# Editing a nanobody against an Aha1-like domain

The nanobody in this study covered a surface with two parts: a helical stretch where charged and hydrophobic side chains lay together, and a neighbouring patch rich in methionine, proline and alanine. The target was the Activator of Hsp90 ATPase homologue 1/2-like C-terminal domain-containing protein from Amycolatopsis taiwanensis.

Target sequence: MSEDLTVIHIDQFYAHRPATVWRALTEPELISRWLMPVENFRLEVGHKYTMRGTPMPAAEFSGTVAAEILAIDPERLLRISWQDAAHQAPGRFTITWRLEPEGTGTRMFLEHEGFDPDLPQHLRSREIMSDGWQRIQRQLGEALATI

Starting nanobody: QVQLVESGGGLVQAGGSLRLSCAASGRISGLIEMGWFRQAQGKEREFVATIFFKSGRTYYTNSVKGRFTISRDDATNTVYLQMNSLKPEDTAIYYCAAIDFEFLLLFGGPLGGAYWGQGTQVTVSS

This is the structural model for those sequences.
């Protein structure tokens, strides 16, 4: 099977109800436990906010993400835009979390879109982020255990 | 913590070759990528070449493709940059870098998961 280099797809089962996983995706204090501290977050389509991470020049990351909420389907889907706020990395990305009930738990699908396979920086970033999302999904599982 | 030690820089005539090496030591089990950045006088530090440990894939900035080759010796955790057909515009301080996400959140940890060597000068004379 050929690999689509424009996107990252991953999924993870969590032994928690969709409502609980949804809280972890949408409540600022919980988001900060597994992804990044957020500033000026409101769960409204079109709302712009900031995520504050650690600068990583070796990953071409300024440390700050400018985000906008693009879609909300409560307990089922959250979509945001994702862009380095200092524009050090070219491109604007879309992150989608989709939740499906599975037994008494939840399967979460993550989709990170917007990579240009003709840009070496994007291909490198895609590989960095692929590893990063897998680690972040484990951190989400740890955060869910504290709710 | 990870320490990175570069070697192999120097002065070379245009068209010549140099081989840089970077040895990683310390807590290295979490490293996902090593590579090279460079900074010419008066310019921003730029990505040159990287290699991913899990996949073995390599990435190069466009200006060095076909001239530079990055490789890795897993047994010694050493990364090499073979620089051929060198040009005066390749003159820069070359920094080894490594990325480690084992104990840090991607983009959200209190410490960056990036490590740098102290740099090695490469000078290409015409």
């Amino acid at each position: 099977m050929s690999e689509d280099l424009t996107v990252i797809h991953i999924d993870q089962f969590y032994a928690h109800r969709p409502a609980t996983v949804w809280r972890a995706l949408t409540e600022p204090e919980l988001i900060s436990r597994w992804l990044m501290p957020v500033e000026n977050f409101r769960l409204e389509v079109g709302h712009k906010y900031t995520m504050r991470g650690t600068p990583m020049p070796a990953a071409e990351f300024s440390g700050t993400v400018a985000a906008e909420i693009l879609a909300i389907d409560p307990e089922r889907l959250l979509r945001i835009s994702w862009q380095d706020a200092a524009h050090q990395a070219p491109g604007r990305f879309t992150i989608t979390w989709r939740l499906e009930p599975e037994g008494t738990g939840t399967r979460m699908f993550l989709e990170h879109e917007g990579f240009d396979p003709d840009l070496p920086q994007h291909l490198r970033s895609r590989e960095i982020m692929s590893d990063g999302w897998q680690r972040i999904q484990r951190q989400l599982g740890e955060a869910l255990a504290t709710i | 913590q990870v320490q990175l030690v570069e070697s192999g820089g120097g002065l070379v005539q245009a068209g010549g070759s140099l081989r840089l090496s970077c040895a990683a030591s310390g807590r290295i089990s979490g490293l996902i990528e090593m590579g090279w950045f460079r900074q010419a006088q008066g310019k921003e530090r730029e990505f040159v070449a990287t290699i991913f440990f899990k996949s073995g894939r390599t990435y190069y900035t466009n200006s060095v493709k076909g001239r530079f080759t990055i490789s890795r010796d897993d047994a010694t955790n050493t990364v090499y940059l073979q620089m051929n057909s060198l040009k005066p515009e390749d003159t820069a301080i070359y920094y080894c870098a490594a990325i480690d996400f084992e104990f840090l959140l991607l983009f959200g940890g209190p410490l960056g998961g990036a490590y740098w060597g102290q740099g090695t000068q490469v000078t290409v004379s015409s």

All structures were predicted, and binding outcomes were computed from their interfaces rather than measured. Numbering runs sequentially along each chain, with no antibody scheme.

At the start, the binder's CDR1 and CDR2 loops gathered around target R124 and E127, while CDR3 reached nonpolar target residues such as M56, F61 and W82. Each round edited the baseline, the best binder so far, and was compared with it. Edits came in pairs, so each outcome belonged to the pair.

## CDR1 and CDR3 along the helix

Round 1 changed I to R at position 32 and L to P at position 105, which was predicted to improve binding. In CDR1, I32 had only grazed target D131 and R135. Arginine formed a salt bridge with D131, although it also lay near the like charge of R135.

In CDR3, proline kept the leucine's contact with target Q139, while binder F101 lost its packing on target R135. The bridge or a stiffer loop may have helped. Both edits entered the baseline.

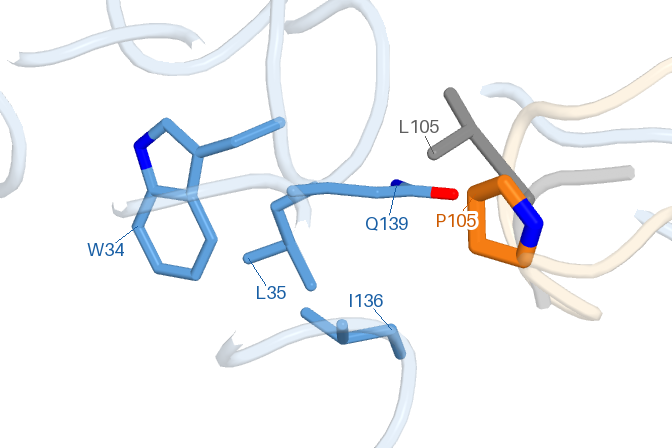
L to P at position 105, with the old side chain in gray, the new one in orange and target W34, L35, I136 and Q139 in blue. Each close-up shows one of several predicted models, with close polar atoms joined by dashes; the description keeps to bonds found in a majority of the models.

Round 2, I to Y at position 99 with L to D at position 104, was predicted to impair binding severely. In CDR3, I99 had rested on target A58 and A59, whereas tyrosine only brushed target R124. Position 104 moved from target G132 and R135 to I128. The pose shifted and binder R32 lost its salt bridge, though binder E102 gained one with target R135. A bulky ring may have fitted poorly against the alanines. The baseline stood.

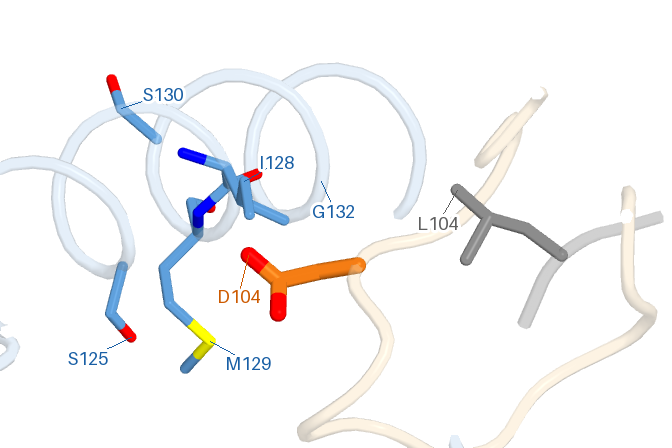
L to D at position 104 near target I128, M129 and G132, with the old binder laid onto the new pose.

In round 3, L to Y at position 104 and P to A at position 110 left predicted binding about the same. Tyrosine kept the contact with target G132 and exchanged R135 for I128 and D131. Alanine gave up proline's light touch on target T54, and binder G109 lost its backbone hydrogen bond to that residue. Gains and losses may have cancelled, and the pair was set aside.

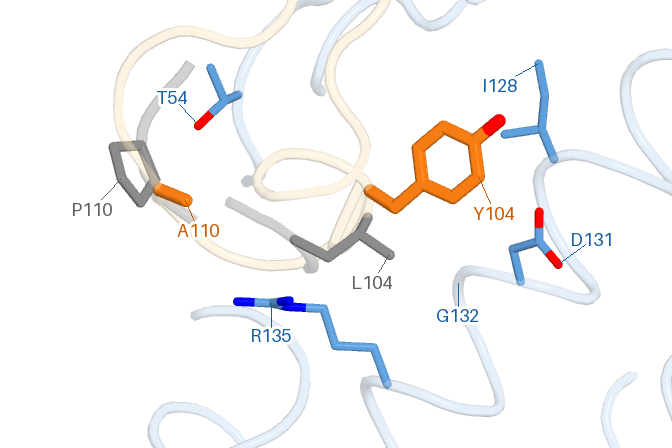
L to Y at position 104 and P to A at position 110, with target T54, I128, D131, G132 and R135.

## The CDR2 face and the hydrophobic stretch of CDR3

Round 4 combined Y to A at position 59 with A to M at position 114, and was predicted to impair binding greatly. In CDR2, Y59 had lain against target L123, R124 and E127, hydrogen bonding to the last. In CDR3, A114 had skimmed target M56 and A58. The variant could not be placed reliably, so its contacts were unknown, but alanine offers neither a ring nor a hydroxyl. Neither edit was kept.

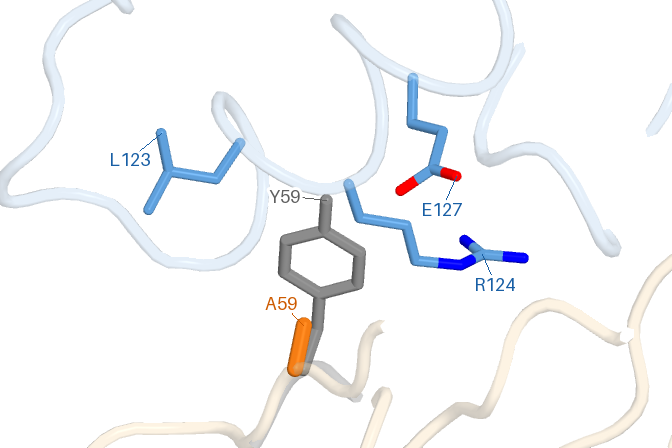
Y to A at position 59, laid onto the earlier pose beside target L123, R124 and E127.

F to Q at position 52 and F to E at position 101 made up round 5, for which a large impairment of binding was predicted. Binder F52 had covered target R124, E127 and I128. Binder F101 had also met I128 and made a backbone hydrogen bond to target R135. No dependable pose emerged, plausibly because two polar replacements removed hydrophobic cover from the helix. Both were dropped.

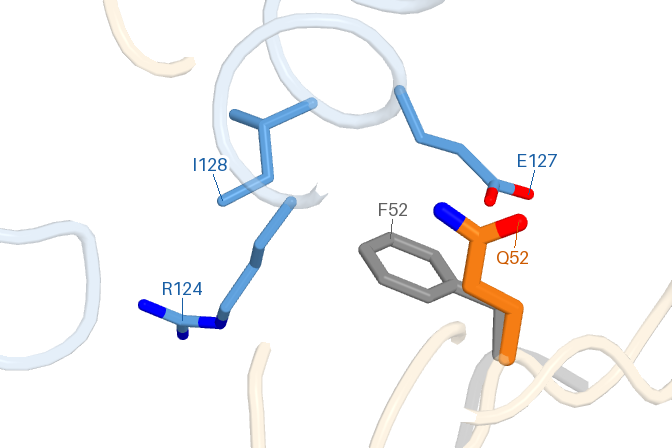
F to Q at position 52, laid onto the earlier pose beside target R124, E127 and I128.

Round 6 tried S to Y at position 55 and L to M at position 106, with essentially no effect on predicted binding. In CDR2, serine's hydrogen bond to target E127 gave way to a glancing contact. Methionine kept leucine's contact with target M129, added M36, F61 and W82, and formed a backbone hydrogen bond with target L35. However, binder F107 lost target M36, W82 and M129, suggesting that the two neighbours competed for one hydrophobic site. The baseline was retained.

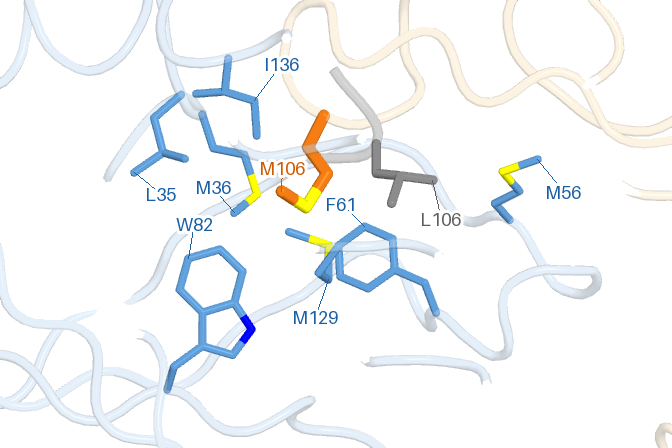
L to M at position 106 among target L35, M36, F61, W82 and M129.

## The edge near target D131

Round 7 changed R to L at position 32 and L to Y at position 104, and binding was predicted to improve. Leucine packed against target D131, giving up the salt bridge but also removing a positive charge from beside target R135. Tyrosine had no lasting target contact, and binder F101 took over the packing that L104 had made on target G132 and R135. Relief of repulsion or this repacking could explain the gain. Both edits were carried forward.

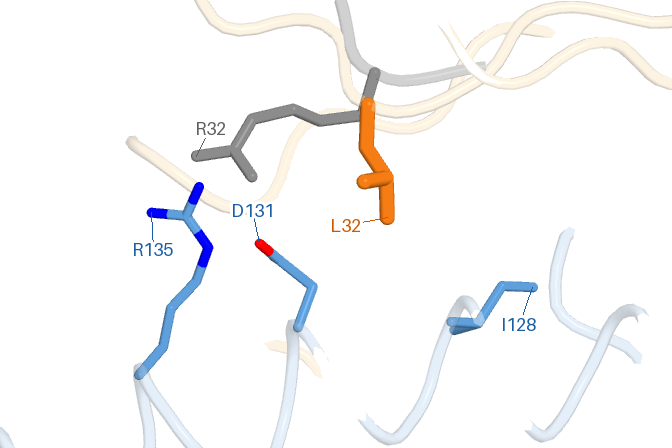
R to L at position 32, with target I128, D131 and R135.

## The glycine-rich end of CDR3 and its surroundings

In round 8, G to S at position 109 and G to M at position 113 were predicted to impair binding sharply. The binder's G109 backbone had hydrogen bonded to target T54, and G113 had lightly touched target M56. The variant adopted a different pose, with serine making only faint contacts and methionine lying on target R124. Glycine allows turns that other residues resist, so the loop may have lost its shape. The pair was discarded.

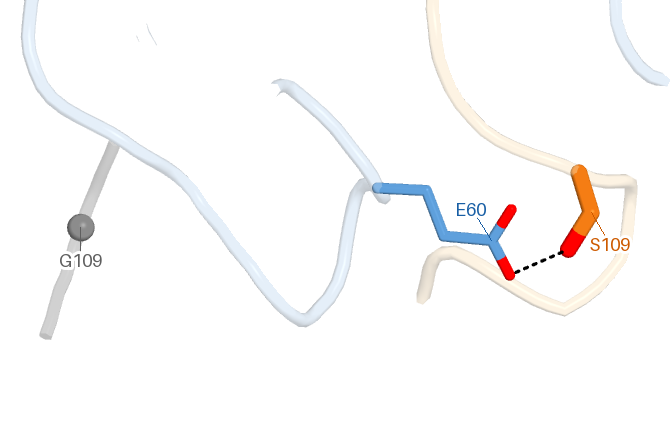
G to S at position 109 near target E60, with the old binder laid onto the new pose.

Round 9 paired Y to L at position 59 with G to R at position 113, which was predicted to impair binding. Leucine still packed against target L123 and R124 but could not supply tyrosine's hydrogen bond to E127. Arginine, like glycine, hardly met target M56, and binder F107 lost its backbone bond with target T54. A new salt bridge from binder K54 to target D131 apparently did not compensate, and the baseline stayed.

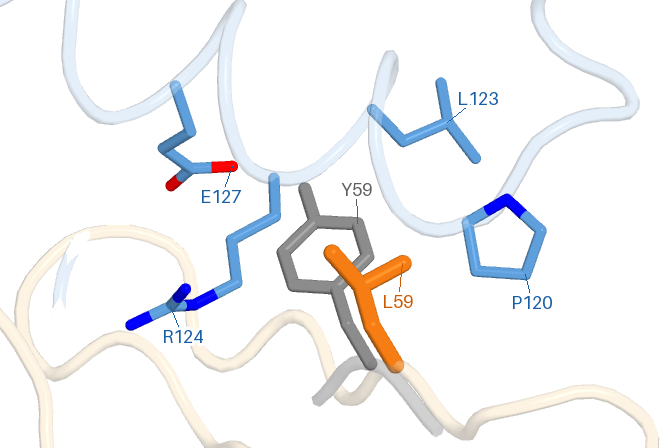
Y to L at position 59, with target P120, L123, R124 and E127.

For round 10, R to I at position 57 and G to S at position 109, the prediction was severely impaired binding. Binder R57 had formed a salt bridge with target E127, which isoleucine cannot do, and serine again replaced the glycine bonded to target T54. Without a trustworthy pose, the cause remained uncertain. Neither edit survived.

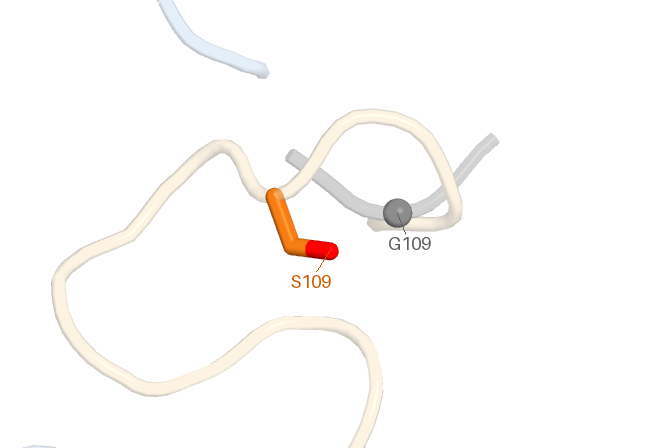
G to S at position 109, with no target residue near enough to be drawn.

Round 11 introduced F to L at position 101 and A to D at position 114, and was predicted to improve binding. Leucine retained target M56 and R135 while trading I128 and G132 for D131. Where alanine had just reached target M56 and A58, aspartate packed on both and hydrogen bonded to the A58 backbone. Even a nonpolar patch can offer a polar partner through its main chain, which may have contributed here. Both edits joined the baseline.

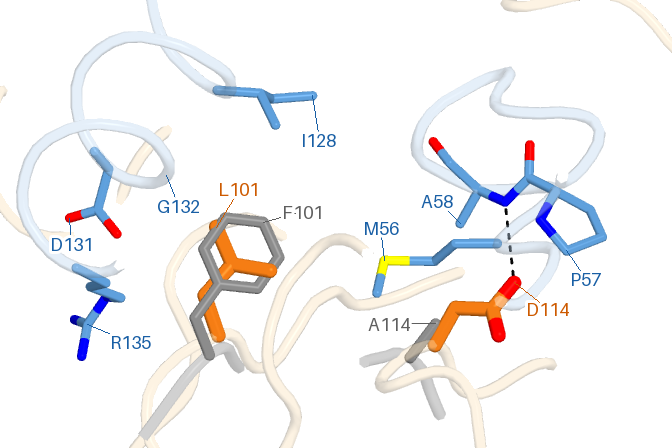
F to L at position 101 and A to D at position 114, with target M56, A58, D131 and R135.

## Around target R124 and M56

Round 12, T to E at position 50 with G to S at position 112, was predicted to impair binding. In CDR2, glutamate added a salt bridge to threonine's packing on target R124, but binder E33 lost both its bridge and its packing there. One acid had apparently just displaced another. Serine replaced glycine's light contacts along target T54 to M56 with a hydrogen bond to the P55 backbone, perhaps at a cost in loop strain. The edits were not adopted.

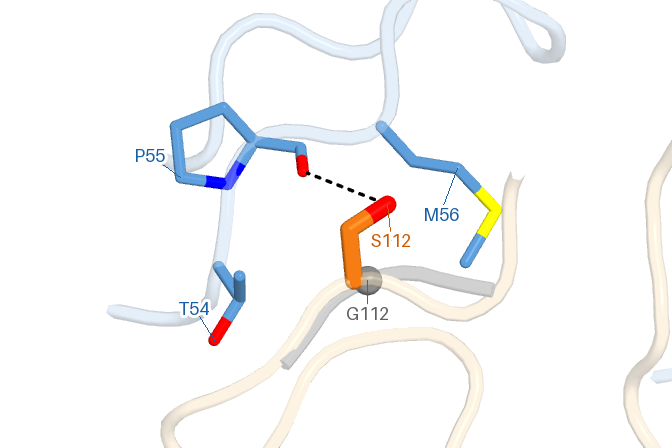
G to S at position 112 beside target T54, P55 and M56.

In round 13, I to L at position 99 and D to A at position 114 impaired predicted binding. Leucine kept target A58 and A59 and added M56 and I128. Alanine lost the hydrogen bond to target A58 and returned to marginal contact. This fitted a useful role for binder D114, although the altered shape at position 99 could also have mattered. The baseline was unchanged.

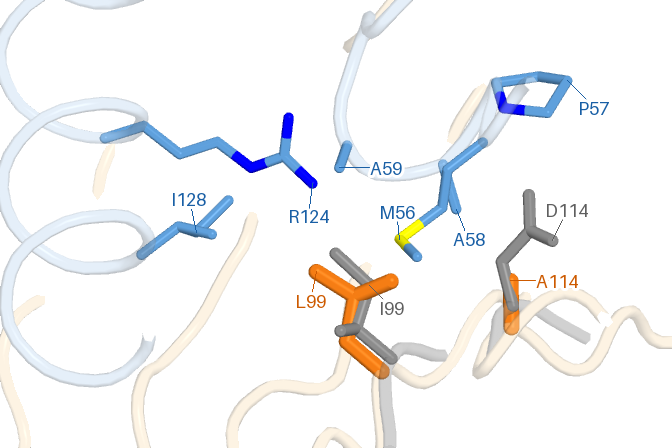
I to L at position 99 and D to A at position 114, with target M56, A58, A59 and I128.

Round 14 changed E to D at position 33 and G to F at position 112, and binding was predicted to be greatly impaired. The shorter CDR1 acid kept the salt bridge with target R124 but lost the packing. Phenylalanine left glycine's place beside target T54 to M56, meeting target E60 and making a backbone hydrogen bond to R124. The pose shifted, possibly to accommodate the ring, and framework contacts with target A58 and P120 were lost. The pair was rejected.

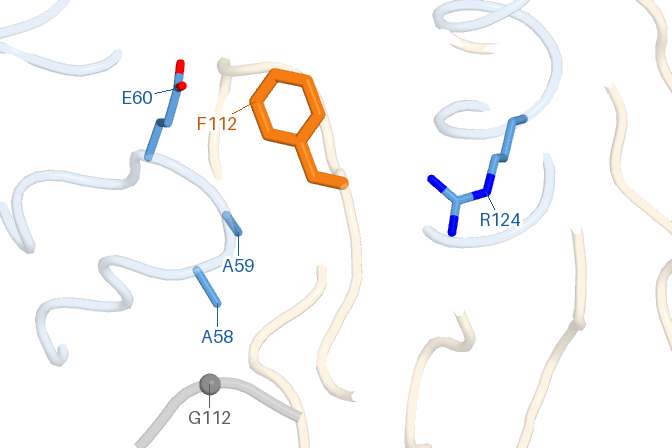
G to F at position 112 near target A58, A59, E60 and R124, with the old binder laid onto the new pose.

T to D at position 50 and F to L at position 107, in round 15, made no appreciable difference to predicted binding. Aspartate added a salt bridge to target R124, and this time binder E33 lost only its packing. Binder F107 had contacted target L35, M36, F61, W82, M129 and I136; leucine kept just F61, along with a backbone bond to target T54. The contacts did not clearly explain why so much lost packing was tolerated. The baseline remained.

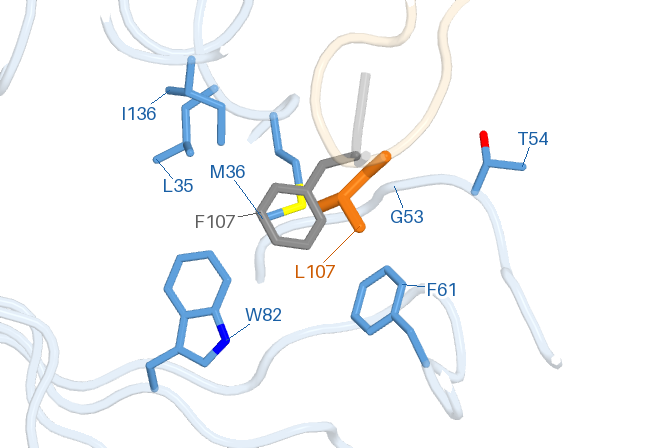
F to L at position 107 among target L35, M36, T54, F61, W82 and I136.

Round 16 joined T to I at position 50 with G to K at position 108, a pair predicted to impair binding heavily. Threonine had packed on target R124, and glycine had sat lightly against target L35 and T54. No reliable pose was found. Removing a hydroxyl beside arginine, or forcing a long charged chain into CDR3, might have been responsible. Both edits were left behind.

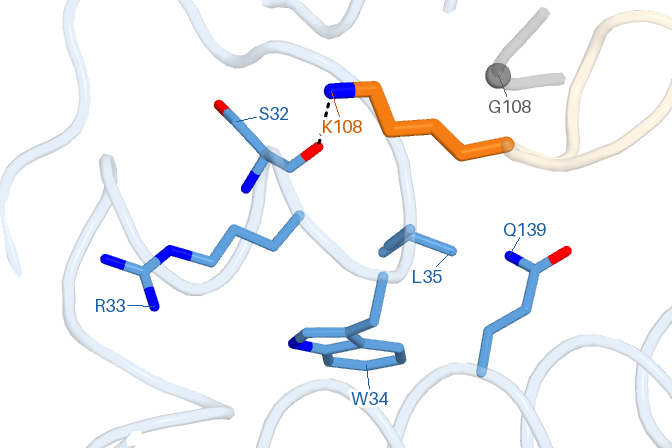
G to K at position 108, with target R33, W34, L35 and Q139.

## The helix face around target E127 and I128

In round 17, F to W at position 52 and Y to W at position 59 were predicted to impair binding strongly. Position 52 kept target E127 and I128 but exchanged R124 for D131. Binder W59 still covered target L123 and R124, yet lacked tyrosine's hydrogen bond to E127, and binder S55 lost its bond there too. The larger rings seemed to disturb this polar network, and were not kept.

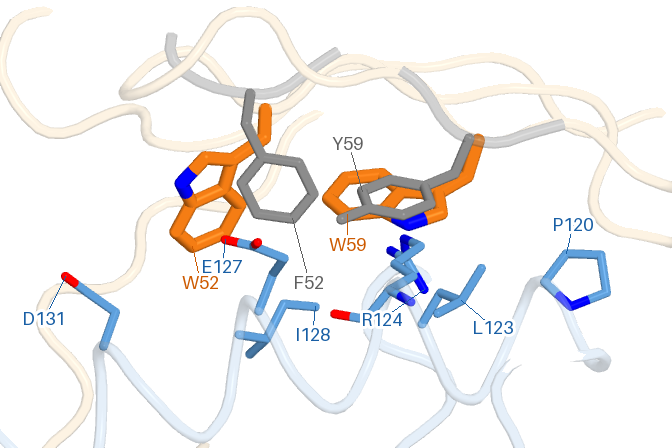
Y to W at position 59 and F to W at position 52, with target L123, R124, E127, I128 and D131.

Round 18 changed L to W at position 32 and G to L at position 109, with a large predicted impairment of binding. Tryptophan extended leucine's contact with target D131 to E127 and I128, and position 109 kept its backbone bond to target T54. However, binder L101 lost target M56 and R135, and binder L106 also lost M56. Added bulk may have unsettled CDR3, and the baseline held.

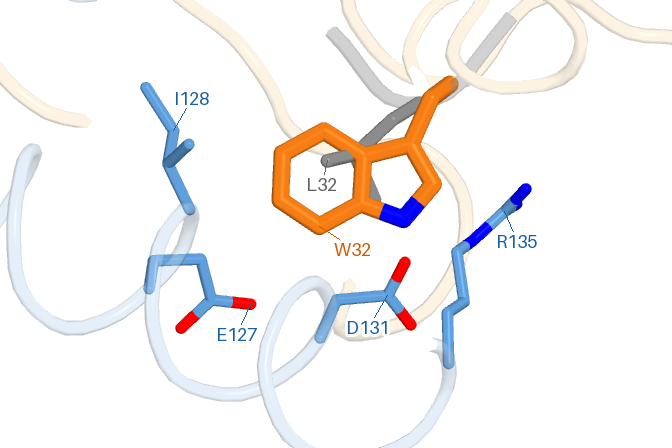
L to W at position 32, with target E127, I128, D131 and R135.

## The whole interface

The best design came from round 11 and was predicted to bind far better than the start, with a confidently modelled interface. It carried L32, L101, Y104, P105 and D114.

Final nanobody: QVQLVESGGGLVQAGGSLRLSCAASGRISGLLEMGWFRQAQGKEREFVATIFFKSGRTYYTNSVKGRFTISRDDATNTVYLQMNSLKPEDTAIYYCAAIDLEFYPLFGGPLGGDYWGQGTQVTVSS

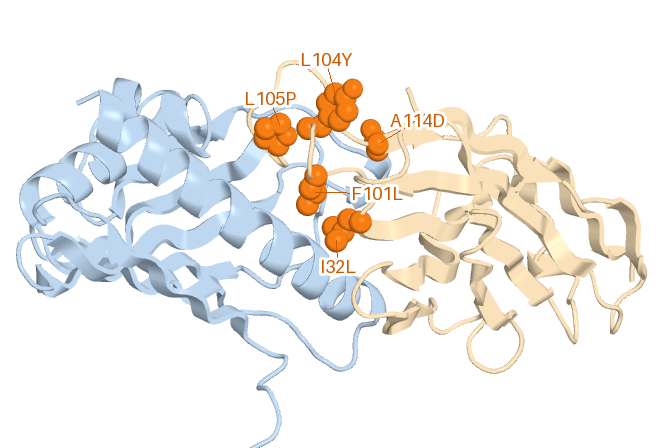
The final complex, with the target in pale blue, the binder in pale orange and side chains that differ from the start as orange spheres.

Against the helix, the predictions favored binder E33 paired with target R124, aromatic F52 and Y59 packed alongside, and S55, R57 and the Y59 hydroxyl as polar partners for target E127. Near target D131 and R135, the best combination used uncharged, medium-sized leucines at binder positions 32 and 101.

On the nonpolar surface, they favored hydrophobic binder I99, L106 and F107, although paired edits with methionine at 106 or leucine at 107 were tolerated. Binder D114 bonded to the target A58 backbone, and the G109 backbone bonded to target T54.

With the caution that no edit was tested alone, the predictions argued against replacing binder glycines 108, 109, 112 and 113, shrinking or enlarging the CDR2 aromatics, and adding contacts that merely displaced a neighbour's.